# Designing an antibody Fv against a PCP reductase family protein

The target, a PCP reductase family protein from an Omnitrophica bacterium: MTDSPKVNADFPWDSDAAAKFQEMLRRMPVFARPMAERPVARKAEQLAVAGGQSAVSVRYLIDAFFEVTPFGFHGPMMTDMEAVGLDYRSFGHPRDYTRG

The starting Fv, numbered sequentially along each chain: VH: QVQLVQSGAEVKKPGSSVKVSCKASGGNFREQPFSWVRQAPGQGLEWMGGIIPILDITNYAQKFQGRVTITADESTSTAYMELSSLRSEDTAVYYCARLKFVGGFSLIFAVWGQGTMVTVSS VL: QSVLTQPPSVSGAPGQRVTISCTGGNSNIGADNPVHWYQQLPGAAPKLLIYGNSKRASGVPDRFSGSQSGTSASLAITGLQADDEADYYCQSDPTDPDDDFFGGGTQLTVL

Modelled complex:
């Protein structure tokens, strides 16, 4: 079995990060949620572990969204991030409609 | 300009399968979410499922789970829908549609194929 | 399977105004879940008419308009024409995996 890396199902999340992740998912139609629900959560946990952290903070949630989401969907993603208060610019992600 | 051209009408026996194709021209096929929607005679639109090709992510309406398979072939810019264990109530026009995100991740069915009539009869 | 409720039919005379309602629950229609509208002419595929509650798709005349209030959305057609005779569907993003994208549809007859 060479599936995706196994993440700890009980790995902690900061309450703010968990709440904002749920707000992002709620804004996605059920059809599109598989794009984010499992892949973003796994990546966020992996990034937090790699950073020596004991929980997922907003930083790692944001970084995970940018890493997992196809570039062509970054516009819609950033629009929803602004709506739920995920301040991606403060973590080094500029908004740029000309990125290819 | 995106255009969607579907395969031709089919007549099928109960218990068999049908595979409908949807060839896209224009746009970035890999990043285009696609859905399949059917319409039985005199009835409304019924969403069956969809795919996001760049992620190879599929999602199916619960009613069709286990009978429907949706795939995409980037090399030919073609999406496919296969429906198995056909019954007479599966007689319908089957549409493919290109979806687009608007206002964040809200989805619209931006472009529709011409439809493919599938008739299931003995 | 549809949580979006539309009247099965509406009618109007040429030149009149008609409205088509689309009613859902809080999570199906609201500030965070905009409503989109499609026109399906007889024998044709559906086409996008209104998106984001009130924005017209390219080429749609301004006598078509959309609005949303509370858990309801409305499509209004003014200056009704014979060529408006069609089925109209509202659509939102389902929040439950058992729910469809589309309302049940409304048949518009021009008398």
């Amino acid at each position: 079995m060479t599936d995706s890396p196994k993440v700890n199902a009980d790995f902690p999340w900061d309450s703010d990060a968990a709440a904002k992740f749920q707000e992002m998912l709620r804004r996605m139609p059920v059809f599109a949620r598989p794009m984010a629900e499992r892949p973003v959560a796994r990546k966020a946990e992996q990034l937090a572990v790699a950073g020596g952290q004991s929980a997922v903070s907003v930083r790692y949630l944001i970084d995970a969204f940018f890493e997992v989401t196809p570039f062509g969907f970054h516009g819609p993603m950033m629009t929803d991030m602004e709506a739920v208060g995920l301040d991606y610019r403060s973590f080094g992600h500029p908004r740029d409609y000309t990125r290819g | 300009q995106v255009q969607l051209v579907q395969s031709g009408a089919e007549v099928k026996k109960p218990g068999s399968s049908v595979k409908v194709s949807c060839k896209a021209s224009g746009g970035n096929f890999r990043e285009q979410p696609f859905s399949w929607v059917r319409q039985a005679p005199g009835q409304g639109l019924e969403w069956m499922g969809g795919i996001i090709p760049i992620l190879d992510i599929t999602n199916y309406a619960q009613k069709f789970q286990g009978r429907v398979t949706i795939t995409a072939d980037e090399s030919t810019s073609t999406a496919y829908m296969e429906l198995s264990s056909l019954r007479s109530e599966d007689t319908a026009v089957y549409y493919c549609a290109r979806l687009k995100f608007v206002g964040g991740f809200s989805l619209i069915f931006a472009v529709w194929g011409q439809g493919t009539m599938v008739t299931v009869s003995s | 399977q549809s949580v979006l409720t539309q009247p099965p039919s509406v009618s109007g005379a040429p030149g009149q105004r008609v409205t088509i309602s689309c009613t859902g629950g809080n999570s199906n229609i609201g500030a965070d879940n905009p409503v989109h509208w499609y026109q399906q002419l007889p024998g044709a595929a559906p086409k996008l008419l209104i998106y984001g509650n009130s924005k017209r798709a390219s080429g749609v005349p301004d006598r078509f308009s959309g609005s949303q209030s509370g858990t309801s959305a409305s499509l209004a057609i003014t200056g009704l024409q014979a060529d408006d005779e069609a089925d109209y569907y509202c659509q939102s993003d389902p929040t439950d995996p058992d729910d469809d994208f589309f309302g049940g549809g409304t048949q518009l007859t021009v008398l």

All structures and binding effects here are computed predictions, not experimental measurements.

## 1. What do heavy-chain Gln32Leu and Pro33Ile do with light-chain Asp93Asn?

Prediction: This variant is predicted to bind better and becomes the parent sequence. In CDR-H1, Ile33 rests against target Phe31 and Phe73 as proline did, while position 32 still makes no lasting contact. In CDR-L3, Asn93 keeps aspartate's contact with target Pro29. Isoleucine may fit the aromatic rings better, or losing a charge beside Pro29 may help, but no single change can be credited.

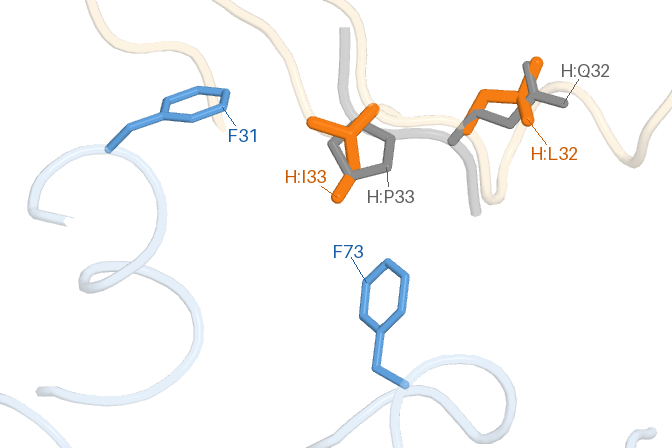
Heavy-chain Pro33Ile and Gln32Leu with target Phe31 and Phe73, with old side chains in gray, new ones in orange and target residues in blue. Dashes in these pictures mark polar contacts in a single prediction; the discussion ignores those that don't recur across predictions.

## 2. How do heavy-chain Ile52Leu and Gly104Phe fare with light-chain Pro94Arg?

Prediction: Modelled binding is far worse, with no reliable placement on the target. In the parent sequence, heavy-chain Ile52 meets target Phe31 and Phe73, Gly104 grazes target Pro76, Thr79 and Asp80, and light-chain Pro94 forms a backbone hydrogen bond with target Val30. A ring may not fit where the glycine sits, though the other changes could also be responsible.

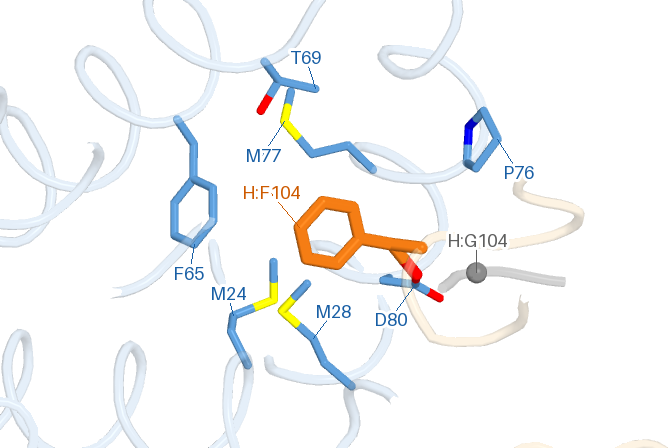
Heavy-chain Gly104Phe with target residues including Pro76, Met77 and Asp80.

## 3. What follows from heavy-chain Leu32Lys, Pro53Val and Val102Asp plus light-chain Lys55Asn?

Prediction: The variant is expected to bind about as well, and the parent sequence stays. None of these positions holds a steady target contact before or after, which probably explains the tolerance. A new hydrogen bond from the heavy-chain Gly103 backbone to target Thr79 brings no net gain.

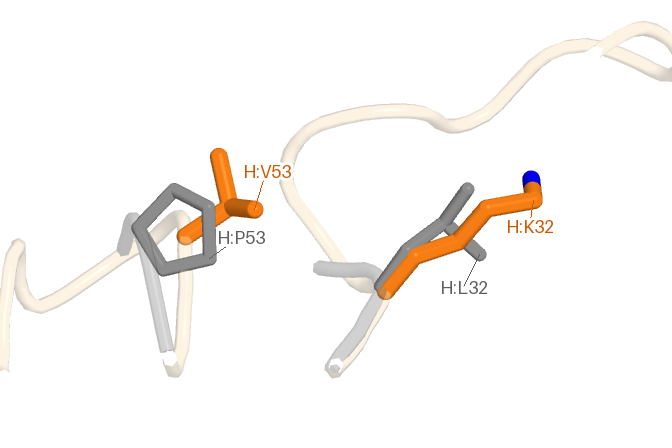
Heavy-chain Leu32Lys and Pro53Val, with no target residue near enough to draw.

## 4. What about heavy-chain Gly50Ser, Asn59Phe, Gly104Leu and Phe105Tyr?

Prediction: These changes are predicted to make binding far worse, leaving the complex uncertain. In the parent sequence, Gly50 and Asn59 border target Phe31, while CDR-H3 Phe105 nestles among target Met28, Met35, Pro76, Met77 and Asp80. That largely nonpolar site may disfavor a hydroxyl, and all four changes add bulk close to the target.

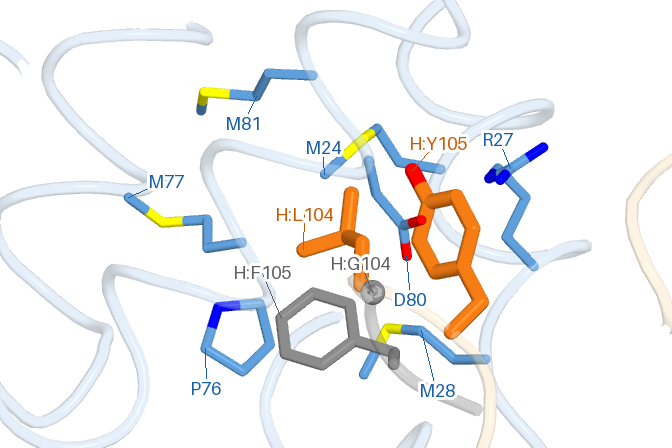
Heavy-chain Phe105Tyr and Gly104Leu, overlaid on the parent's pose, with target residues including Met28, Met77 and Asp80.

## 5. What does heavy-chain Leu107Glu do alone?

Prediction: This one change is enough for far worse predicted binding and no dependable pose. Leu107, in CDR-H3, lies against target Pro29 and Phe31. Glutamate would put a charge against these nonpolar rings, probably shedding water without gaining a partner.

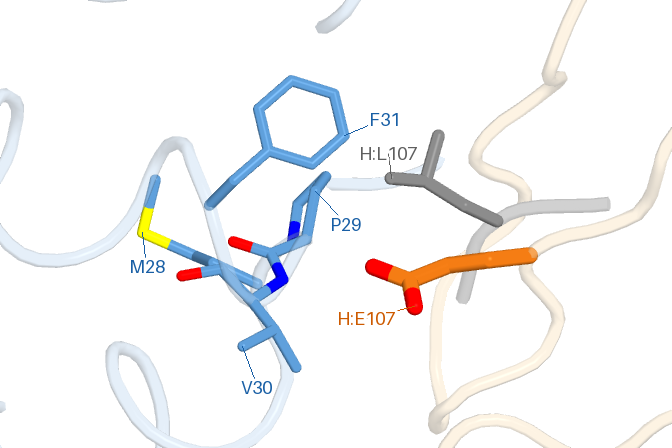
Heavy-chain Leu107Glu with target Met28, Pro29, Val30 and Phe31.

## 6. How do heavy-chain Ile51Pro, Ile54Tyr and Gly103Glu combine with light-chain Asn93Ser?

Prediction: The combination is predicted to bind far worse and cannot be placed with confidence. Beforehand, heavy-chain Ile54 covers target Pro70 and Phe73, Ile51 skims target Phe31, and light-chain Asn93 touches target Pro29. Proline could distort the strand entering CDR-H2, and Glu103 could repel nearby target Asp80, but neither is tested alone.

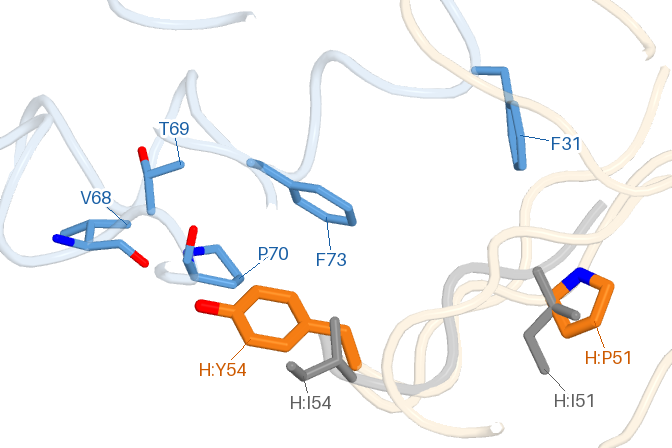
Heavy-chain Ile54Tyr and Ile51Pro, overlaid on the parent's pose, with target residues including Phe31, Pro70 and Phe73.

## 7. What comes of heavy-chain Ile33Phe, Gly50Leu, Asn59Ala and Gly103Phe?

Prediction: Computed binding is far worse. Leu50 now presses on target Phe31 and Ala59 still touches it, but heavy-chain positions 33, 47 and 52 all lose that ring. Heavy-chain Ile54 also loses target Pro70, while Phe103 makes only glancing contact, as glycine did. The added bulk seems to push Phe31 out of its pocket.

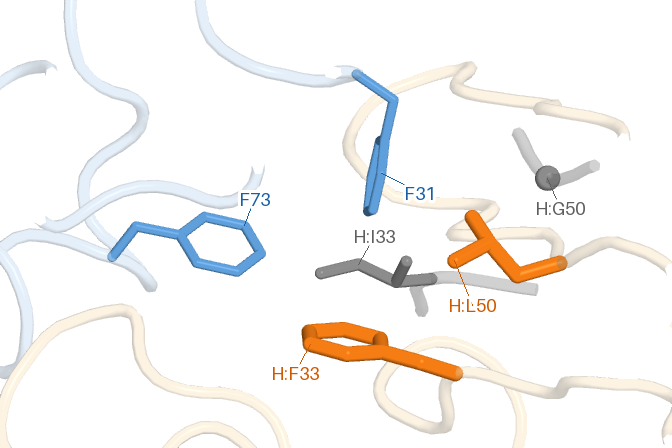
Heavy-chain Ile33Phe and Gly50Leu with target Phe31 and Phe73.

## 8. What is the effect of heavy-chain Ser106Arg?

Prediction: With arginine, the variant is predicted to bind better, and it becomes the parent sequence. Serine had no steady contact, whereas Arg106 reaches from CDR-H3 to hydrogen-bond with the backbone of target Arg27 and form a salt bridge with target Asp80. Heavy-chain Phe101 also gains target Met35. These gains apparently outweigh the nearby positive charge of Arg27, the lost packing of heavy-chain Phe105 against Asp80, and the lost bond between light-chain Pro94 and target Val30.

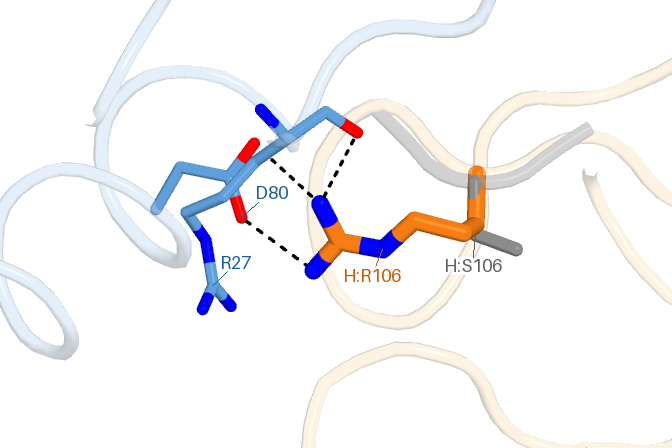
Heavy-chain Ser106Arg with target Arg27 and Asp80.

## 9. How does heavy-chain Arg106Lys compare?

Prediction: Expected binding is about the same, so arginine stays. Lysine keeps the hydrogen bond to the target Arg27 backbone but gives up both the Asp80 salt bridge and the close approach to Arg27's charge. Light-chain Pro94 regains its bond to target Val30. The salt bridge thus looks dispensable, and the backbone bond both side chains make may matter more.

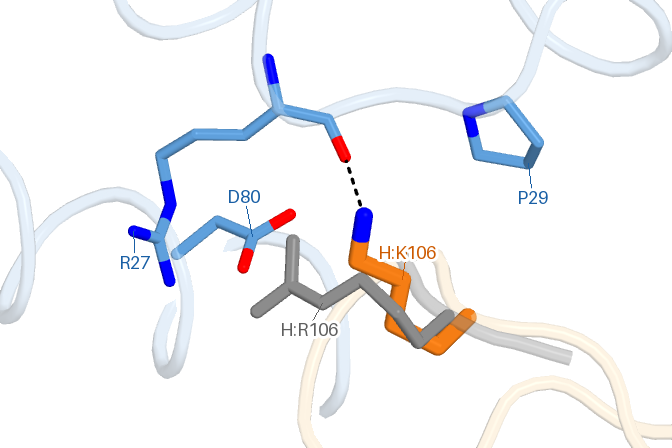
Heavy-chain Arg106Lys with target Arg27, Pro29 and Asp80.

## 10. What happens with light-chain Asp99Leu?

Prediction: Predicted binding is essentially unchanged, and the parent sequence remains. Neither residue makes lasting target contact from this CDR-L3 position, which probably explains why removing the charge matters so little.

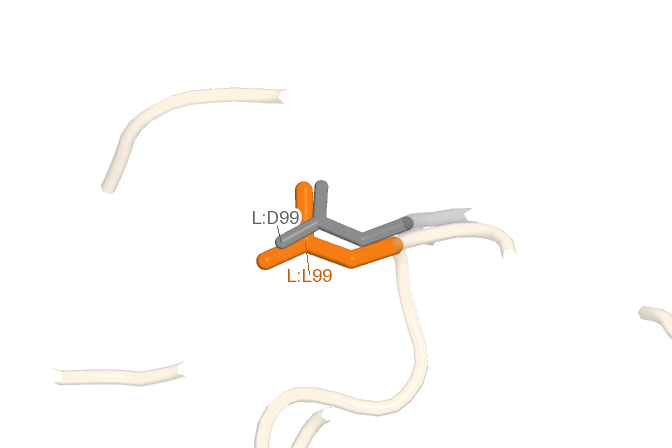
Light-chain Asp99Leu, with no target residue within drawing range.

## 11. What do heavy-chain Pro53Val and Gly103Asn do with light-chain Ser54Thr and Asp99Leu?

Prediction: This variant is predicted to bind better, and all four changes enter the parent sequence. The contacts offer little explanation: heavy-chain Asn103 only brushes target Thr79 and Asp80, as glycine did, and the other three have no steady contact.

Elsewhere, light-chain Pro94 recovers its bond to target Val30, and heavy-chain Arg106 moves away from the charge of target Arg27. Heavy-chain Phe101 and Leu107 lose target Ala32 and Pro29, respectively. The benefit may be indirect, through loop shape.

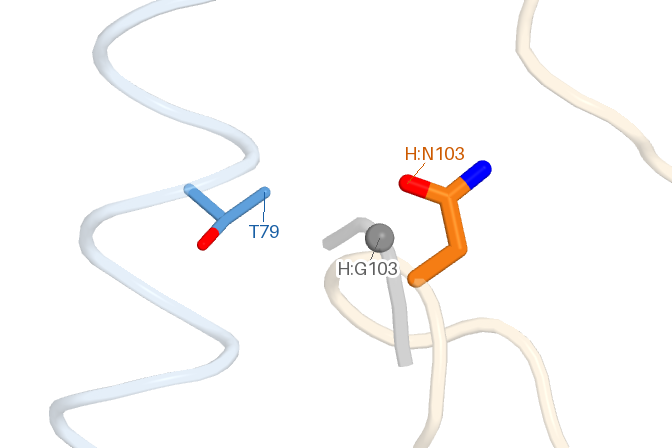
Heavy-chain Gly103Asn with target Thr79.

## 12. How do heavy-chain Ile33Tyr and Asn103Leu fare with light-chain Pro94Phe?

Prediction: Binding is modelled as far worse. Light-chain Phe94 keeps the backbone bond to target Val30 and adds contact with target Phe31, but heavy-chain Tyr33 loses target Phe73. Leu103 stays peripheral, and heavy-chain Arg106 again nears the charge of target Arg27. Both aromatic residues tried at position 33 touch only one of the two target rings, suggesting that isoleucine fits better, though each came with other changes.

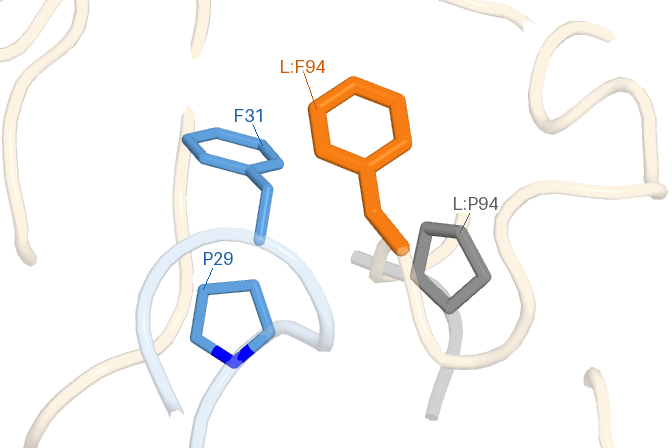
Light-chain Pro94Phe with target Pro29 and Phe31.

## 13. What about heavy-chain Ile52Phe and Ile54Met with light-chain Asn93Val?

Prediction: The variant is predicted to bind far worse. In CDR-H2, Phe52 adds target Ala32 to its contacts with Phe31, Met35 and Phe73, while Met54 keeps target Pro70 but loses Phe73. Light-chain Val93 still touches target Pro29, yet its neighbors Pro94 and Thr95 lose their backbone hydrogen bonds to target Val30 and Arg33. Extra nonpolar contact does not appear to offset these losses.

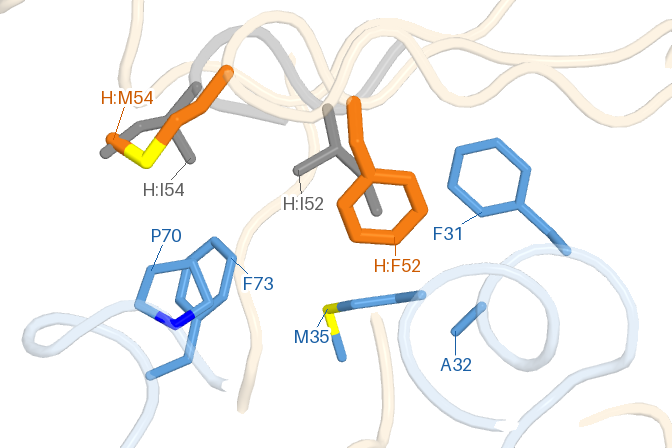
Heavy-chain Ile52Phe and Ile54Met with target Phe31, Ala32, Met35, Pro70 and Phe73.

## 14. What follows from heavy-chain Phe105Met and Arg106Gly plus light-chain Asn93Arg?

Prediction: Far worse binding is expected, and no trustworthy pose emerges. The variant removes the ring that sits among the target's methionines and the side chain that links target Arg27 and Asp80. It also puts a charge where light-chain Asn93 met target Pro29. Any of these could contribute.

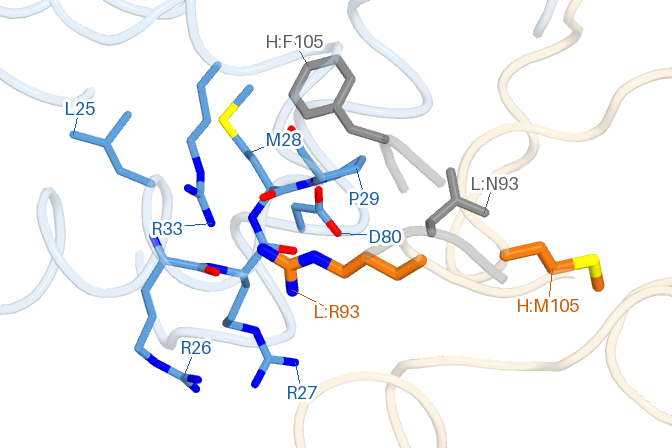
Heavy-chain Phe105Met and light-chain Asn93Arg, overlaid on the parent's pose, with target residues including Arg27, Met28, Pro29 and Asp80.

## 15. What does light-chain Asn93Leu do alone?

Prediction: Leucine is predicted to bind worse, so asparagine stays. Both touch target Pro29, but with leucine, light-chain Pro94 loses its bond to target Val30. Heavy-chain Leu107 regains Pro29, while Arg106 approaches the charge of target Arg27. Valine at 93 came with the same shifts, so asparagine may help hold CDR-L3 in position.

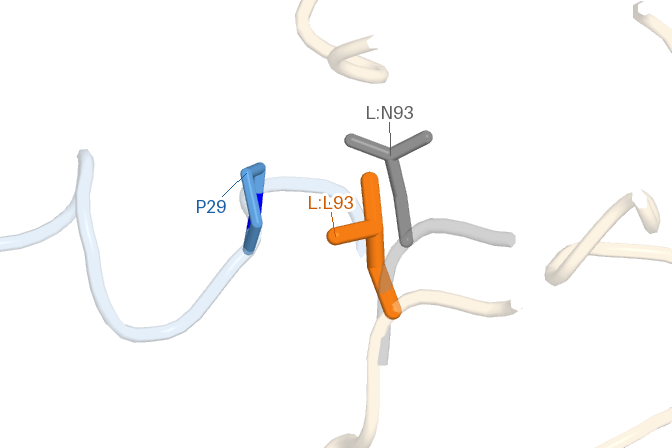
Light-chain Asn93Leu with target Pro29.

## What does this target want from a binder?

The best design is variant 11, which is predicted to bind far better than the start and has a confidently modelled interface. It carries heavy-chain Gln32Leu, Pro33Ile, Pro53Val, Gly103Asn and Ser106Arg, with light-chain Ser54Thr, Asp93Asn and Asp99Leu.

Its sequence: VH: QVQLVQSGAEVKKPGSSVKVSCKASGGNFRELIFSWVRQAPGQGLEWMGGIIVILDITNYAQKFQGRVTITADESTSTAYMELSSLRSEDTAVYYCARLKFVNGFRLIFAVWGQGTMVTVSS VL: QSVLTQPPSVSGAPGQRVTISCTGGNSNIGADNPVHWYQQLPGAAPKLLIYGNTKRASGVPDRFSGSQSGTSASLAITGLQADDEADYYCQSNPTDPDLDFFGGGTQLTVL

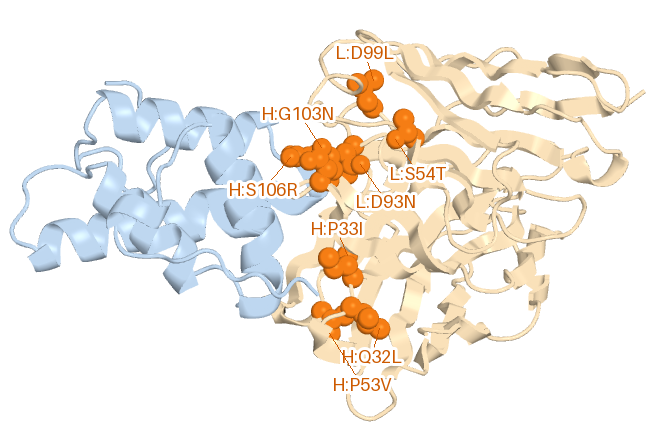
The final complex, with the target in pale blue, the binder in pale orange and side chains that differ from the start as orange spheres.

The predictions favor a snug, mostly nonpolar pocket for target Phe31, formed by heavy-chain Ile33, Trp47, Ile52, Asn59 and Leu107 with light-chain Phe101. Aliphatic heavy-chain Ile54, Leu55 and Ile57 extend the cover over target Pro34, Met35, Pro70 and Phe73. In CDR-H3, aromatic Phe101 meets target Phe73 and Pro76, and Phe105 sits among the target's methionines.

At the edge, the predictions favor arginine or lysine at heavy-chain 106, reaching the backbone of target Arg27, whose side chain pairs with light-chain Asp32. They prefer polar asparagine to leucine at light-chain 93, with the following backbone bonded to target Val30 and Arg33.

The clearest thing to avoid is a negative charge at heavy-chain 107. Aromatics at heavy-chain 33 or 52, and replacements for heavy-chain Gly50, Gly104 or Phe105, also appear only in variants predicted to bind far worse, though always alongside other changes.